Mutations in an antibody Fv against a bacterial NifU domain protein

The target is a bacterial NIF system FeS cluster assembly NifU C-terminal domain-containing protein.

Target sequence: MQKEDNLAKKVEAALQEIRAQLQMDGGDIELVKVLDGKVEVRLKGACQGCPMASITLQGLIEAQLKEKVADALEVVAV

Starting Fv, with each chain numbered sequentially: VH: EVKLVESGGGLVQPGGSLSLSCAASGFIMSFFNMTWVRQPPGKALEWLALIKDRFDGGTTEYSASVKGRFTISRDNSQSILYLQMNALRAEDSATYYCTRENIITGYAAYWGQGTTLTVSS VL: DIQMTQSPASLSVSVGETVTITCRATKNVINDLAWYQQKQGRSPQLLVYAADYLADGVPSRFSGSGSGTQFSLRINSLQSEDFGNYYCQHNEDAPRTFGGGTKLEIK

In silico complex, binder last:
């Protein structure tokens, strides 16, 4: 509840840097929710036009979140 | 705005060495794959080297034509990409381009203006 | 390594004509193929990615097609600014080899 809200804020802040880089290349991401160490994101724009890109982008997002927020986080694209 | 500016080209004798630089701005360098591509005068583009983003471990790949002689590297904090070229030959004479791949599509969407290397005795 | 064979090597045509340039890969690259345009004295510019998607700002007279090992770039109603060199490149693995190029010149 309170912990999950604070974690979601930290996750959103960490995603901002990634979003800026994706937006210049025609893509975007949206945070859907953070629950039980899982971070659900929705890939948007050009990210949807290349199926292999979703796997690469999940890995990139996960690495960034593990570095900036918490090592135990897992990222799932929905 | 993404900007790539190559420098360090010039005239070098066969067997010599030269280091090229590519000053990058408008993006966080460690997030992106970057490459070097060359073009001899009047000839085709030739892909040379790749350095992968930090999330793929920052590893490197080379074309067979330059492997063992050229080294791609970068300083992410200064946003500078390098190409160290050793054991230069006449066939290495070309315009050298720095590229950044689109993070989503993987294609070279951004190119510098190029820097020219001439290898001549 | 995957090699790209591009044809024709050169083409002399008039403004208003339709041209097709082809590119053959030695291995399946699925749709991981791009086309670049390079005008004399300039850096290459991306025209087509993923075989048939136009890059931003590219006129609709350009179109890409193909999959697997055979690909084409078509230019309808050729304009004077379209003359220059064209290159295909695969992005299936490293090295990301280019085709040998096609020089498109005015007749």
């Amino acid at each position: 509840m309170q912990k999950e809200d604070n974690l979601a804020k930290k996750v959103e802040a960490a995603l901002q840097e990634i979003r800026a880089q994706l937006q210049m290349d025609g893509g975007d991401i949206e945070l859907v929710k953070v629950l039980d160490g899982k971070v659900e994101v929705r890939l948007k724009g050009a990210c949807q036009g290349c199926p292999m890109a979703s796997i690469t982008l999940q890995g990139l997002i996960e690495a960034q979140l593990k570095e900036k927020v918490a090592d135990a986080l897992e990222v799932v694209a929905v | 705005e993404v900007k790539l500016v190559e420098s360090g080209g010039g005239l070098v004798q066969p067997g010599g060495s030269l280091s090229l630089s590519c000053a990058a701005s408008g993006f966080i360098m460690s997030f992106f794959n970057m490459t070097w591509v060359r073009q001899p005068p009047g000839k085709a583009l030739e892909w040379l080297a790749l350095i992968k983003d930090r999330f793929d471990g920052g590893t490197t790949e080379y074309s067979a034509s330059v492997k063992g002689r050229f080294t791609i590297s970068r300083d992410n904090s200064q946003s500078i990409l390098y190409l160290q070229m050793n054991a230069l030959r006449a066939e290495d004479s070309a315009t050298y381009y720095c590229t950044r791949e689109n993070i989503i599509t993987g294609y070279a969407a951004y190119w510098g203006q190029g820097t020219t290397l001439t290898v001549s005795s | 390594d995957i090699q790209m064979t591009q044809s024709p090597a050169s083409l002399s045509v008039s403004v208003g004509e339709t041209v097709t340039i082809t590119c053959r890969a030695t291995k399946n690259v699925i749709n991981d193929l791009a086309w670049y345009q390079q005008k004399q004295g300039r850096s290459p510019q991306l025209l087509v990615y993923a075989a048939d998607y136009l890059a931003d700002g590219v006129p609709s007279r350009f179109s890409g097609s193909g999959s697997g090992t055979q690909f084409s770039l078509r230019i309808n109603s050729l304009q004077s600014e379209d003359f220059g060199n064209y290159y295909c490149q695969h992005n299936e693995d490293a090295p990301r080899t280019f085709g040998g190029g096609t020089k498109l010149e005015i007749k």

All the structures and binding changes described here come from prediction, with nothing measured.

Step 1. Heavy-chain N102K, in CDR-H3, is predicted to bind far worse than the starting design, our initial parent sequence. The asparagine lies against target D25 and hydrogen-bonds to its backbone, whereas the lysine variant cannot be placed reliably on the target. A positive charge might seem to suit an aspartate, but lysine is probably too long to replace a compact amide bonded to the main chain.

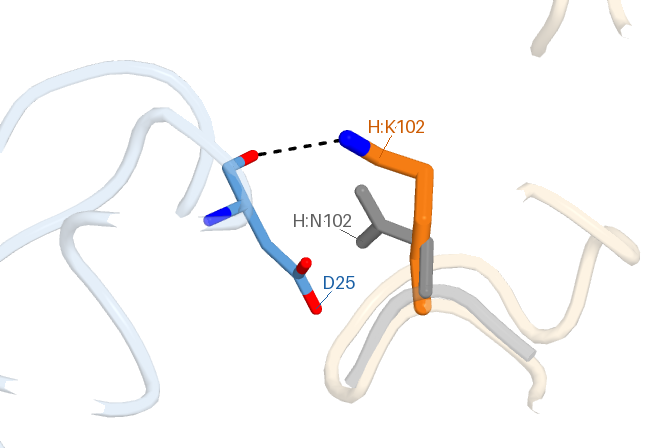
Heavy-chain N102K beside target D25, with the old side chain in gray, the new one in orange and the target residue in blue. Here and below, any dashes link polar atoms that lie close in one sampled model; the text counts only contacts that most of the models share.

Step 2. With heavy-chain N102P, predicted affinity falls sharply. Again no convincing complex emerges. Proline has no donor for the hydrogen bond to the target D25 backbone, and its ring may also distort CDR-H3. The asparagine stays.

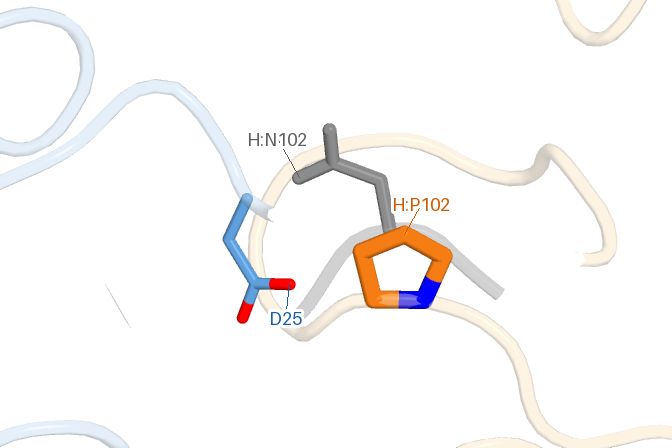
Heavy-chain N102P, shown with target D25.

Step 3. Heavy-chain R54N, in CDR-H2, is predicted to be harmless, though it brings no gain. The arginine forms a hydrogen bond with target Q64 and a salt bridge with target E67. Asparagine makes no consistent contact, and neighbouring heavy-chain F55 also comes away from Q64. These polar interactions appear to be worth little, perhaps because water satisfies the same groups about as well. The parent sequence is unchanged.

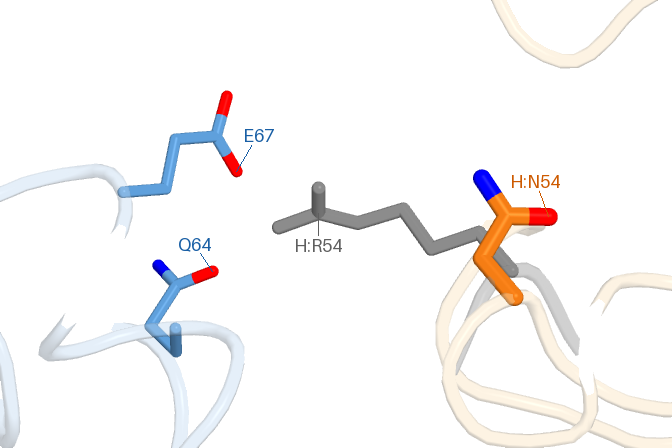
Heavy-chain R54N with target Q64 and E67.

Step 4. Heavy-chain R100I, in CDR-H3, ranks far lower than the parent sequence and is dropped. The arginine makes a salt bridge to target D25, and with isoleucine there is no dependable binding geometry. A short hydrocarbon side chain would leave that carboxylate without its countercharge, which is a likely source of the loss.

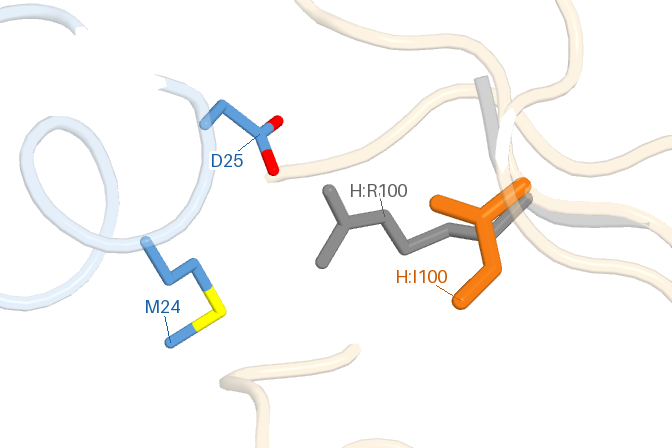
Heavy-chain R100I laid onto the pose of the parent sequence, with target M24 and D25.

Step 5. The modelled interaction gets much weaker with heavy-chain R100Y. The placement of this variant is too uncertain to assign contacts. Tyrosine is large and can donate a hydrogen bond, so the result suggests that bulk and polarity cannot stand in for arginine's charged pairing with target D25.

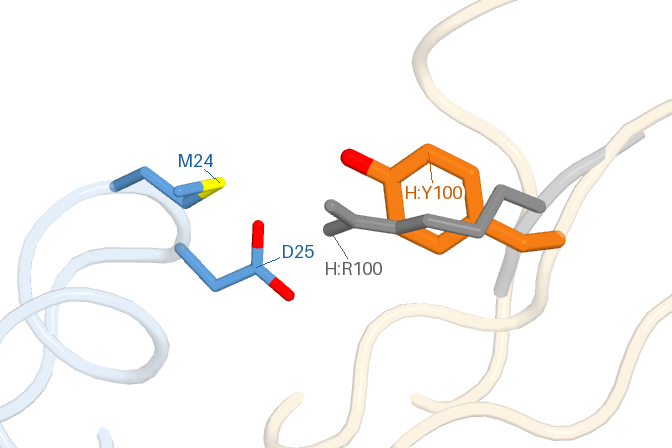
Heavy-chain R100Y superposed on the parent sequence's complex, alongside target M24 and D25.

Step 6. Heavy-chain I28Y, in CDR-H1, is predicted to bind worse. The isoleucine rests on target E17 and Q21, a helical turn apart, and its backbone hydrogen-bonds to Q21. The tyrosine variant has no well-defined bound position. Since tyrosine could make the same backbone bond in principle, the trouble may be fitting its ring so close to the helix.

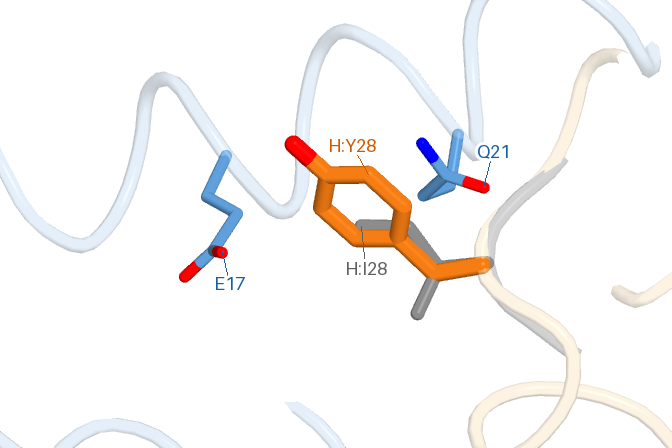
Heavy-chain I28Y next to target E17 and Q21.

Step 7. Heavy-chain R100E is predicted to be very harmful. In place of the complex with its salt bridge to target D25, there is no trustworthy arrangement, and glutamate would presumably repel the aspartate. With aliphatic, aromatic and acidic replacements all faring badly, the simplest reading is that this site needs arginine's positive charge and reach.

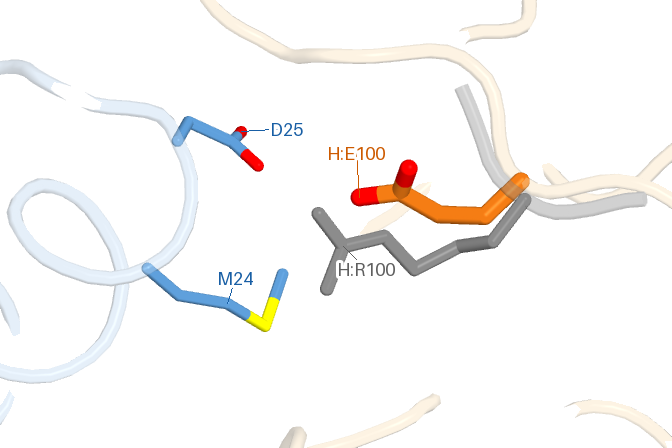
Target M24 and D25 near heavy-chain R100E.

Step 8. Predicted affinity hardly moves with heavy-chain F55E, in CDR-H2. The phenyl ring covers L60, A63 and Q64 on a target helix. Glutamate instead lies against target G59 and L60, while heavy-chain I104 picks up target G26. Tolerance of so different a side chain suggests a partly exposed site, where the methylenes can touch the helix and the charge can stay solvated. The mutation is not kept.

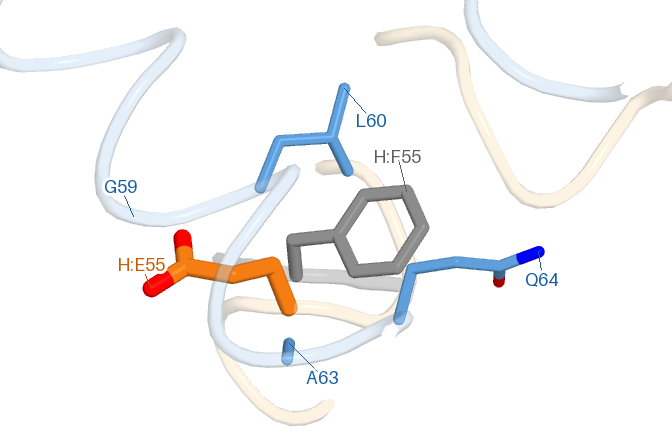
Heavy-chain F55E with target G59, L60, A63 and Q64.

Step 9. Heavy-chain I103L, in CDR-H3, is predicted to bind better, and the variant becomes the parent sequence. Isoleucine contacts target L22, D25 and L60. Leucine sits against target Q21 and L22 and preserves the hydrogen bond from its backbone to D25, and adjacent heavy-chain I104 now reaches L22 too. The isomers have the same size, so shape is the likely explanation: moving the branch away from the backbone may let the loop settle more snugly around L22.

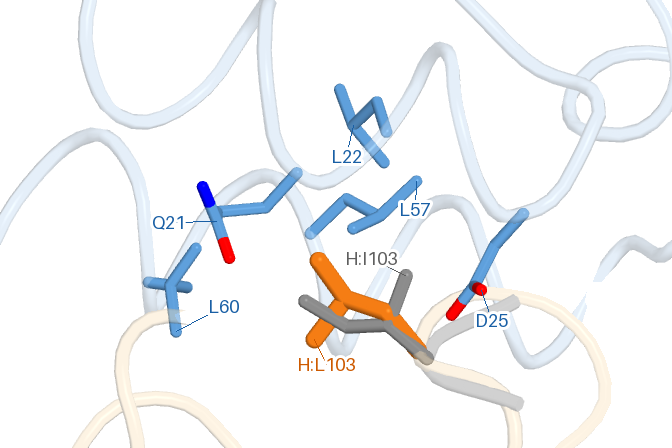
Heavy-chain I103L among target Q21, L22, D25, L57 and L60.

Step 10. Against the new parent sequence, heavy-chain L103S ranks far lower. Leucine provides close contact with target Q21 and L22, while the serine variant gives no reliable complex. Serine still has the backbone needed to bond to target D25, but that bond probably depends on a substantial hydrophobic side chain to seat the loop.

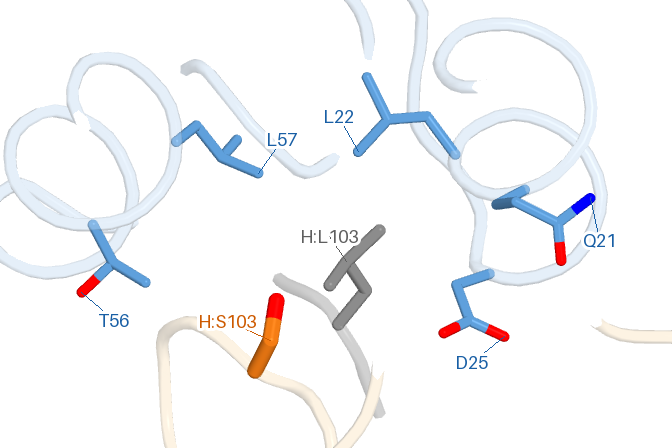
Heavy-chain L103S overlaid on the parent sequence's pose, with target Q21, L22, D25, T56 and L57.

Step 11. Heavy-chain L103V makes the modelled interaction weaker. Valine keeps the backbone hydrogen bond and leans on target D25, but gives up leucine's contacts with target Q21 and L22. It seems hydrophobic enough to hold the loop in place, yet too short to fill the site. Leucine remains, ahead of isoleucine, valine and serine.

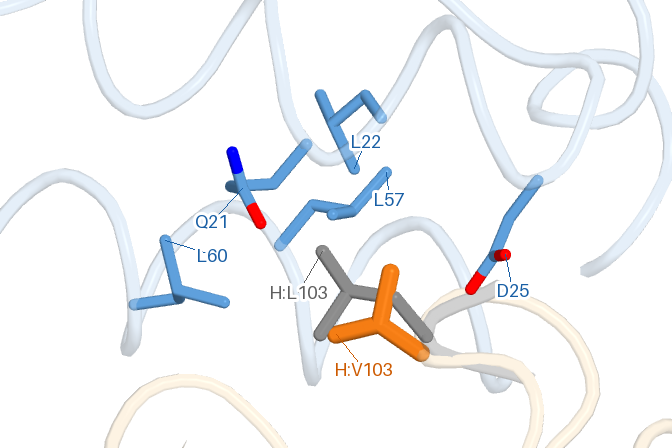
Target Q21, L22, D25, L57 and L60 around heavy-chain L103V.

Step 12. Heavy-chain I28V ranks about level with the parent sequence and is not adopted. Valine loses the contact with target E17, but still touches target Q21 and bonds to it through the backbone. Taken with the tyrosine result, this suggests that a compact side chain fitting against Q21 is sufficient.

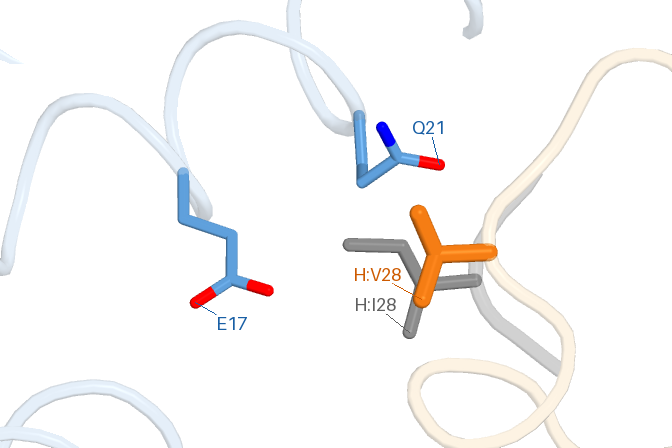
Heavy-chain I28V, shown with target E17 and Q21.

Step 13. Heavy-chain G26R, in CDR-H1, leaves predicted affinity essentially unchanged. Glycine only grazes target M24, and arginine does no more, presumably because it extends into solvent. Elsewhere, heavy-chain L103 gains a contact with target L60 without evident benefit. The parent sequence keeps its glycine.

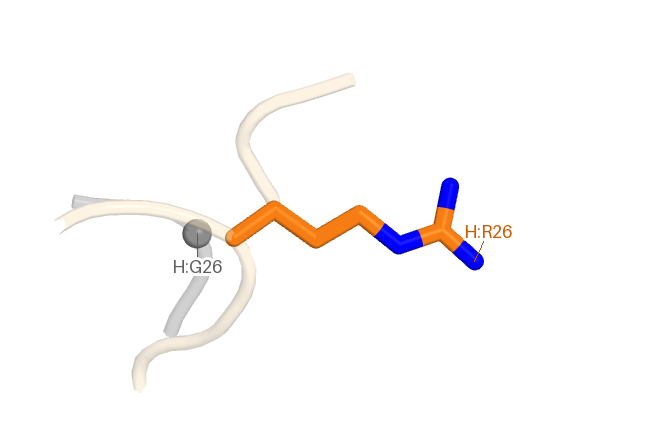
Heavy-chain G26R, with no target residue close enough to draw.

Step 14. The CDR-H3 mutation heavy-chain Y107V is predicted to be neutral, and it is left behind. Neither tyrosine nor valine engages the target consistently, although heavy-chain L103 again meets target L60. Even in this closely involved loop, a ring that makes no lasting contact can apparently be spared.

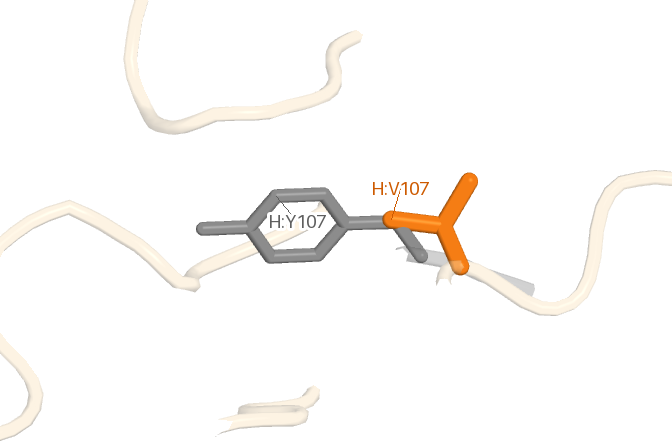
Heavy-chain Y107V, with no target residue within drawing distance.

Step 15. With heavy-chain F31M, in CDR-H1, the modelled interaction is about as strong as before. In the current parent sequence, phenylalanine spans target E17, I18, Q21 and L60. Methionine retains I18 and Q21, and heavy-chain L103 takes up contact with L60. A flexible hydrophobic side chain thus seems adequate here, but it offers no advantage and is not carried forward.

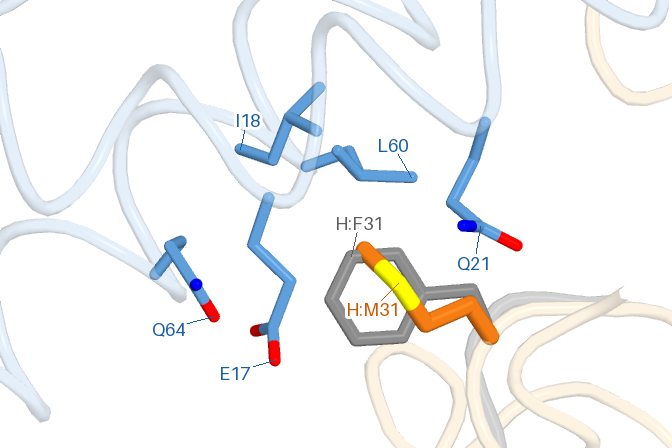
Heavy-chain F31M among target E17, I18, Q21, L60 and Q64.

Step 16. Heavy-chain F32L, next along CDR-H1, causes a steep fall in predicted affinity. Phenylalanine presses against target Q21, which leucine scarcely reaches. Heavy-chain F27 also loses target M24, and a new contact between heavy-chain L103 and target L60 does not compensate. The ring may both cover Q21 and brace CDR-H1, which would explain why its removal is felt further along the loop.

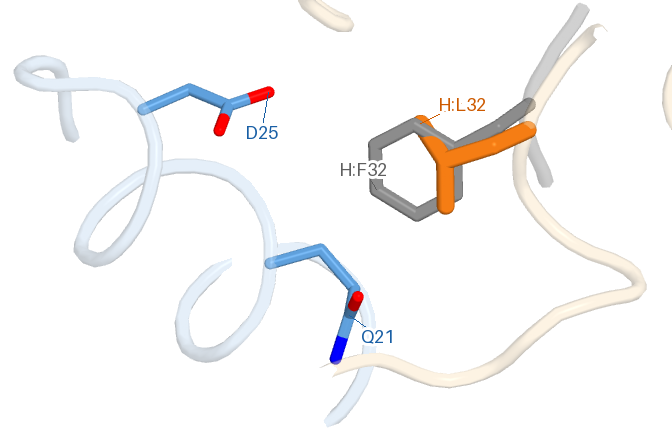
Heavy-chain F32L beside target Q21 and D25.

Step 17. Light-chain D32E, in CDR-L1, is predicted to bind about as well as the parent sequence, which stays as it is. Aspartate just brushes target M52, and glutamate finds no regular partner. Heavy-chain V2 and L103 gain contacts with target M24 and L60, respectively. The mutated position is probably too peripheral for an extra methylene to matter.

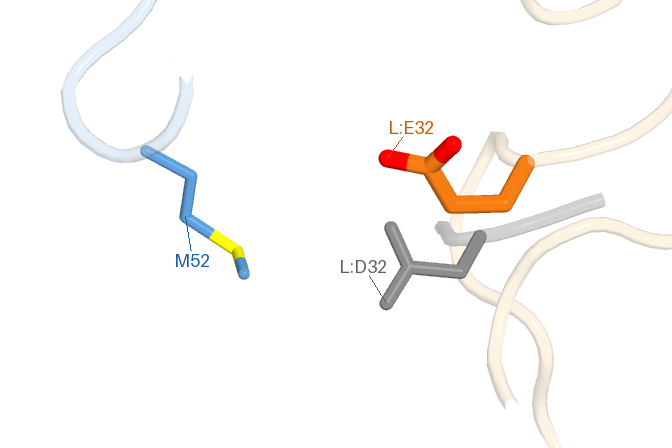
Light-chain D32E with target M52.

Step 18. With heavy-chain D53A, in CDR-H2, predicted affinity rises sharply, and the mutation is kept. Neither side chain has a persistent target contact, so direct interactions do not explain the gain. Elsewhere, heavy-chain L103 trades target Q21 for L57 and L60, heavy-chain T105 reaches target C50, and heavy-chain R54 loses its hydrogen bond to target Q64. Removing the carboxylate may ease the approach of the loops to this hydrophobic surface, though that is only an inference.

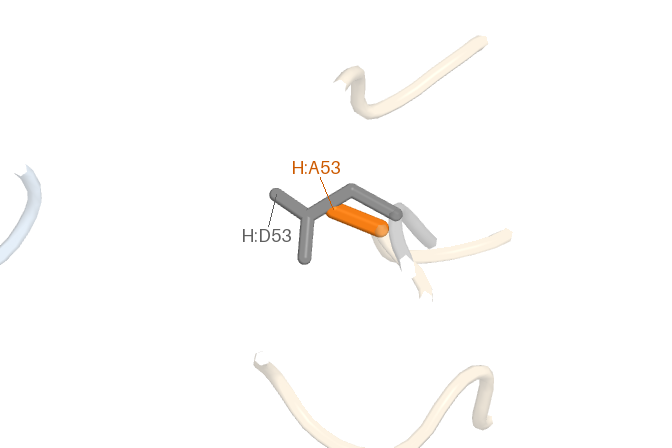
Heavy-chain D53A, with no target residue near enough to be shown.

The best design is heavy-chain D53A/I103L with the light chain unchanged. It is predicted to bind far better than the start, and confidence in its modelled interface is moderate.

Final sequence: VH: EVKLVESGGGLVQPGGSLSLSCAASGFIMSFFNMTWVRQPPGKALEWLALIKARFDGGTTEYSASVKGRFTISRDNSQSILYLQMNALRAEDSATYYCTRENLITGYAAYWGQGTTLTVSS VL: DIQMTQSPASLSVSVGETVTITCRATKNVINDLAWYQQKQGRSPQLLVYAADYLADGVPSRFSGSGSGTQFSLRINSLQSEDFGNYYCQHNEDAPRTFGGGTKLEIK

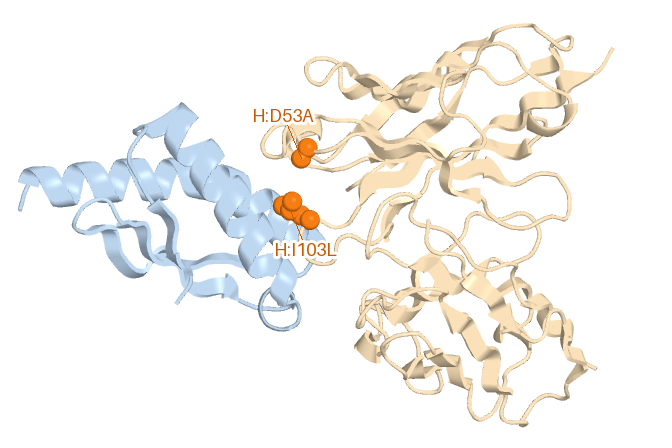
The whole final complex, with the target in pale blue, the Fv in pale orange and the heavy-chain D53A/I103L side chains as orange spheres.

The predictions favor a binder that surrounds target D25 with polar partners from heavy-chain CDR-H3: R100 for the salt bridge, N102 for the bond to the target backbone, and the main chain of residue 103 and Y110 for further hydrogen bonds. Beside these, they favor leucine at heavy-chain 103, reaching into the hydrophobic patch of target L22, L57 and L60. Heavy-chain I104 and T105 extend the interface over target A46, C47 and C50, although their preferences, like that of Y110, are untested.

Along the target helix carrying Q21, the preferred heavy-chain residues are a compact aliphatic at 28, a hydrophobic side chain such as phenylalanine or methionine at 31, and phenylalanine at 32, with V2 and F27 lying against target M24. Alanine is favored over aspartate at heavy-chain 53, apparently for indirect reasons. Heavy-chain 26, 54, 55 and 107 and light-chain 32 each tolerate the replacement tried, without gain. The heavy-chain changes to avoid, on these predictions, are replacing R100 or N102, shortening residue 103, putting a bulky ring at 28 and taking the ring away from 32.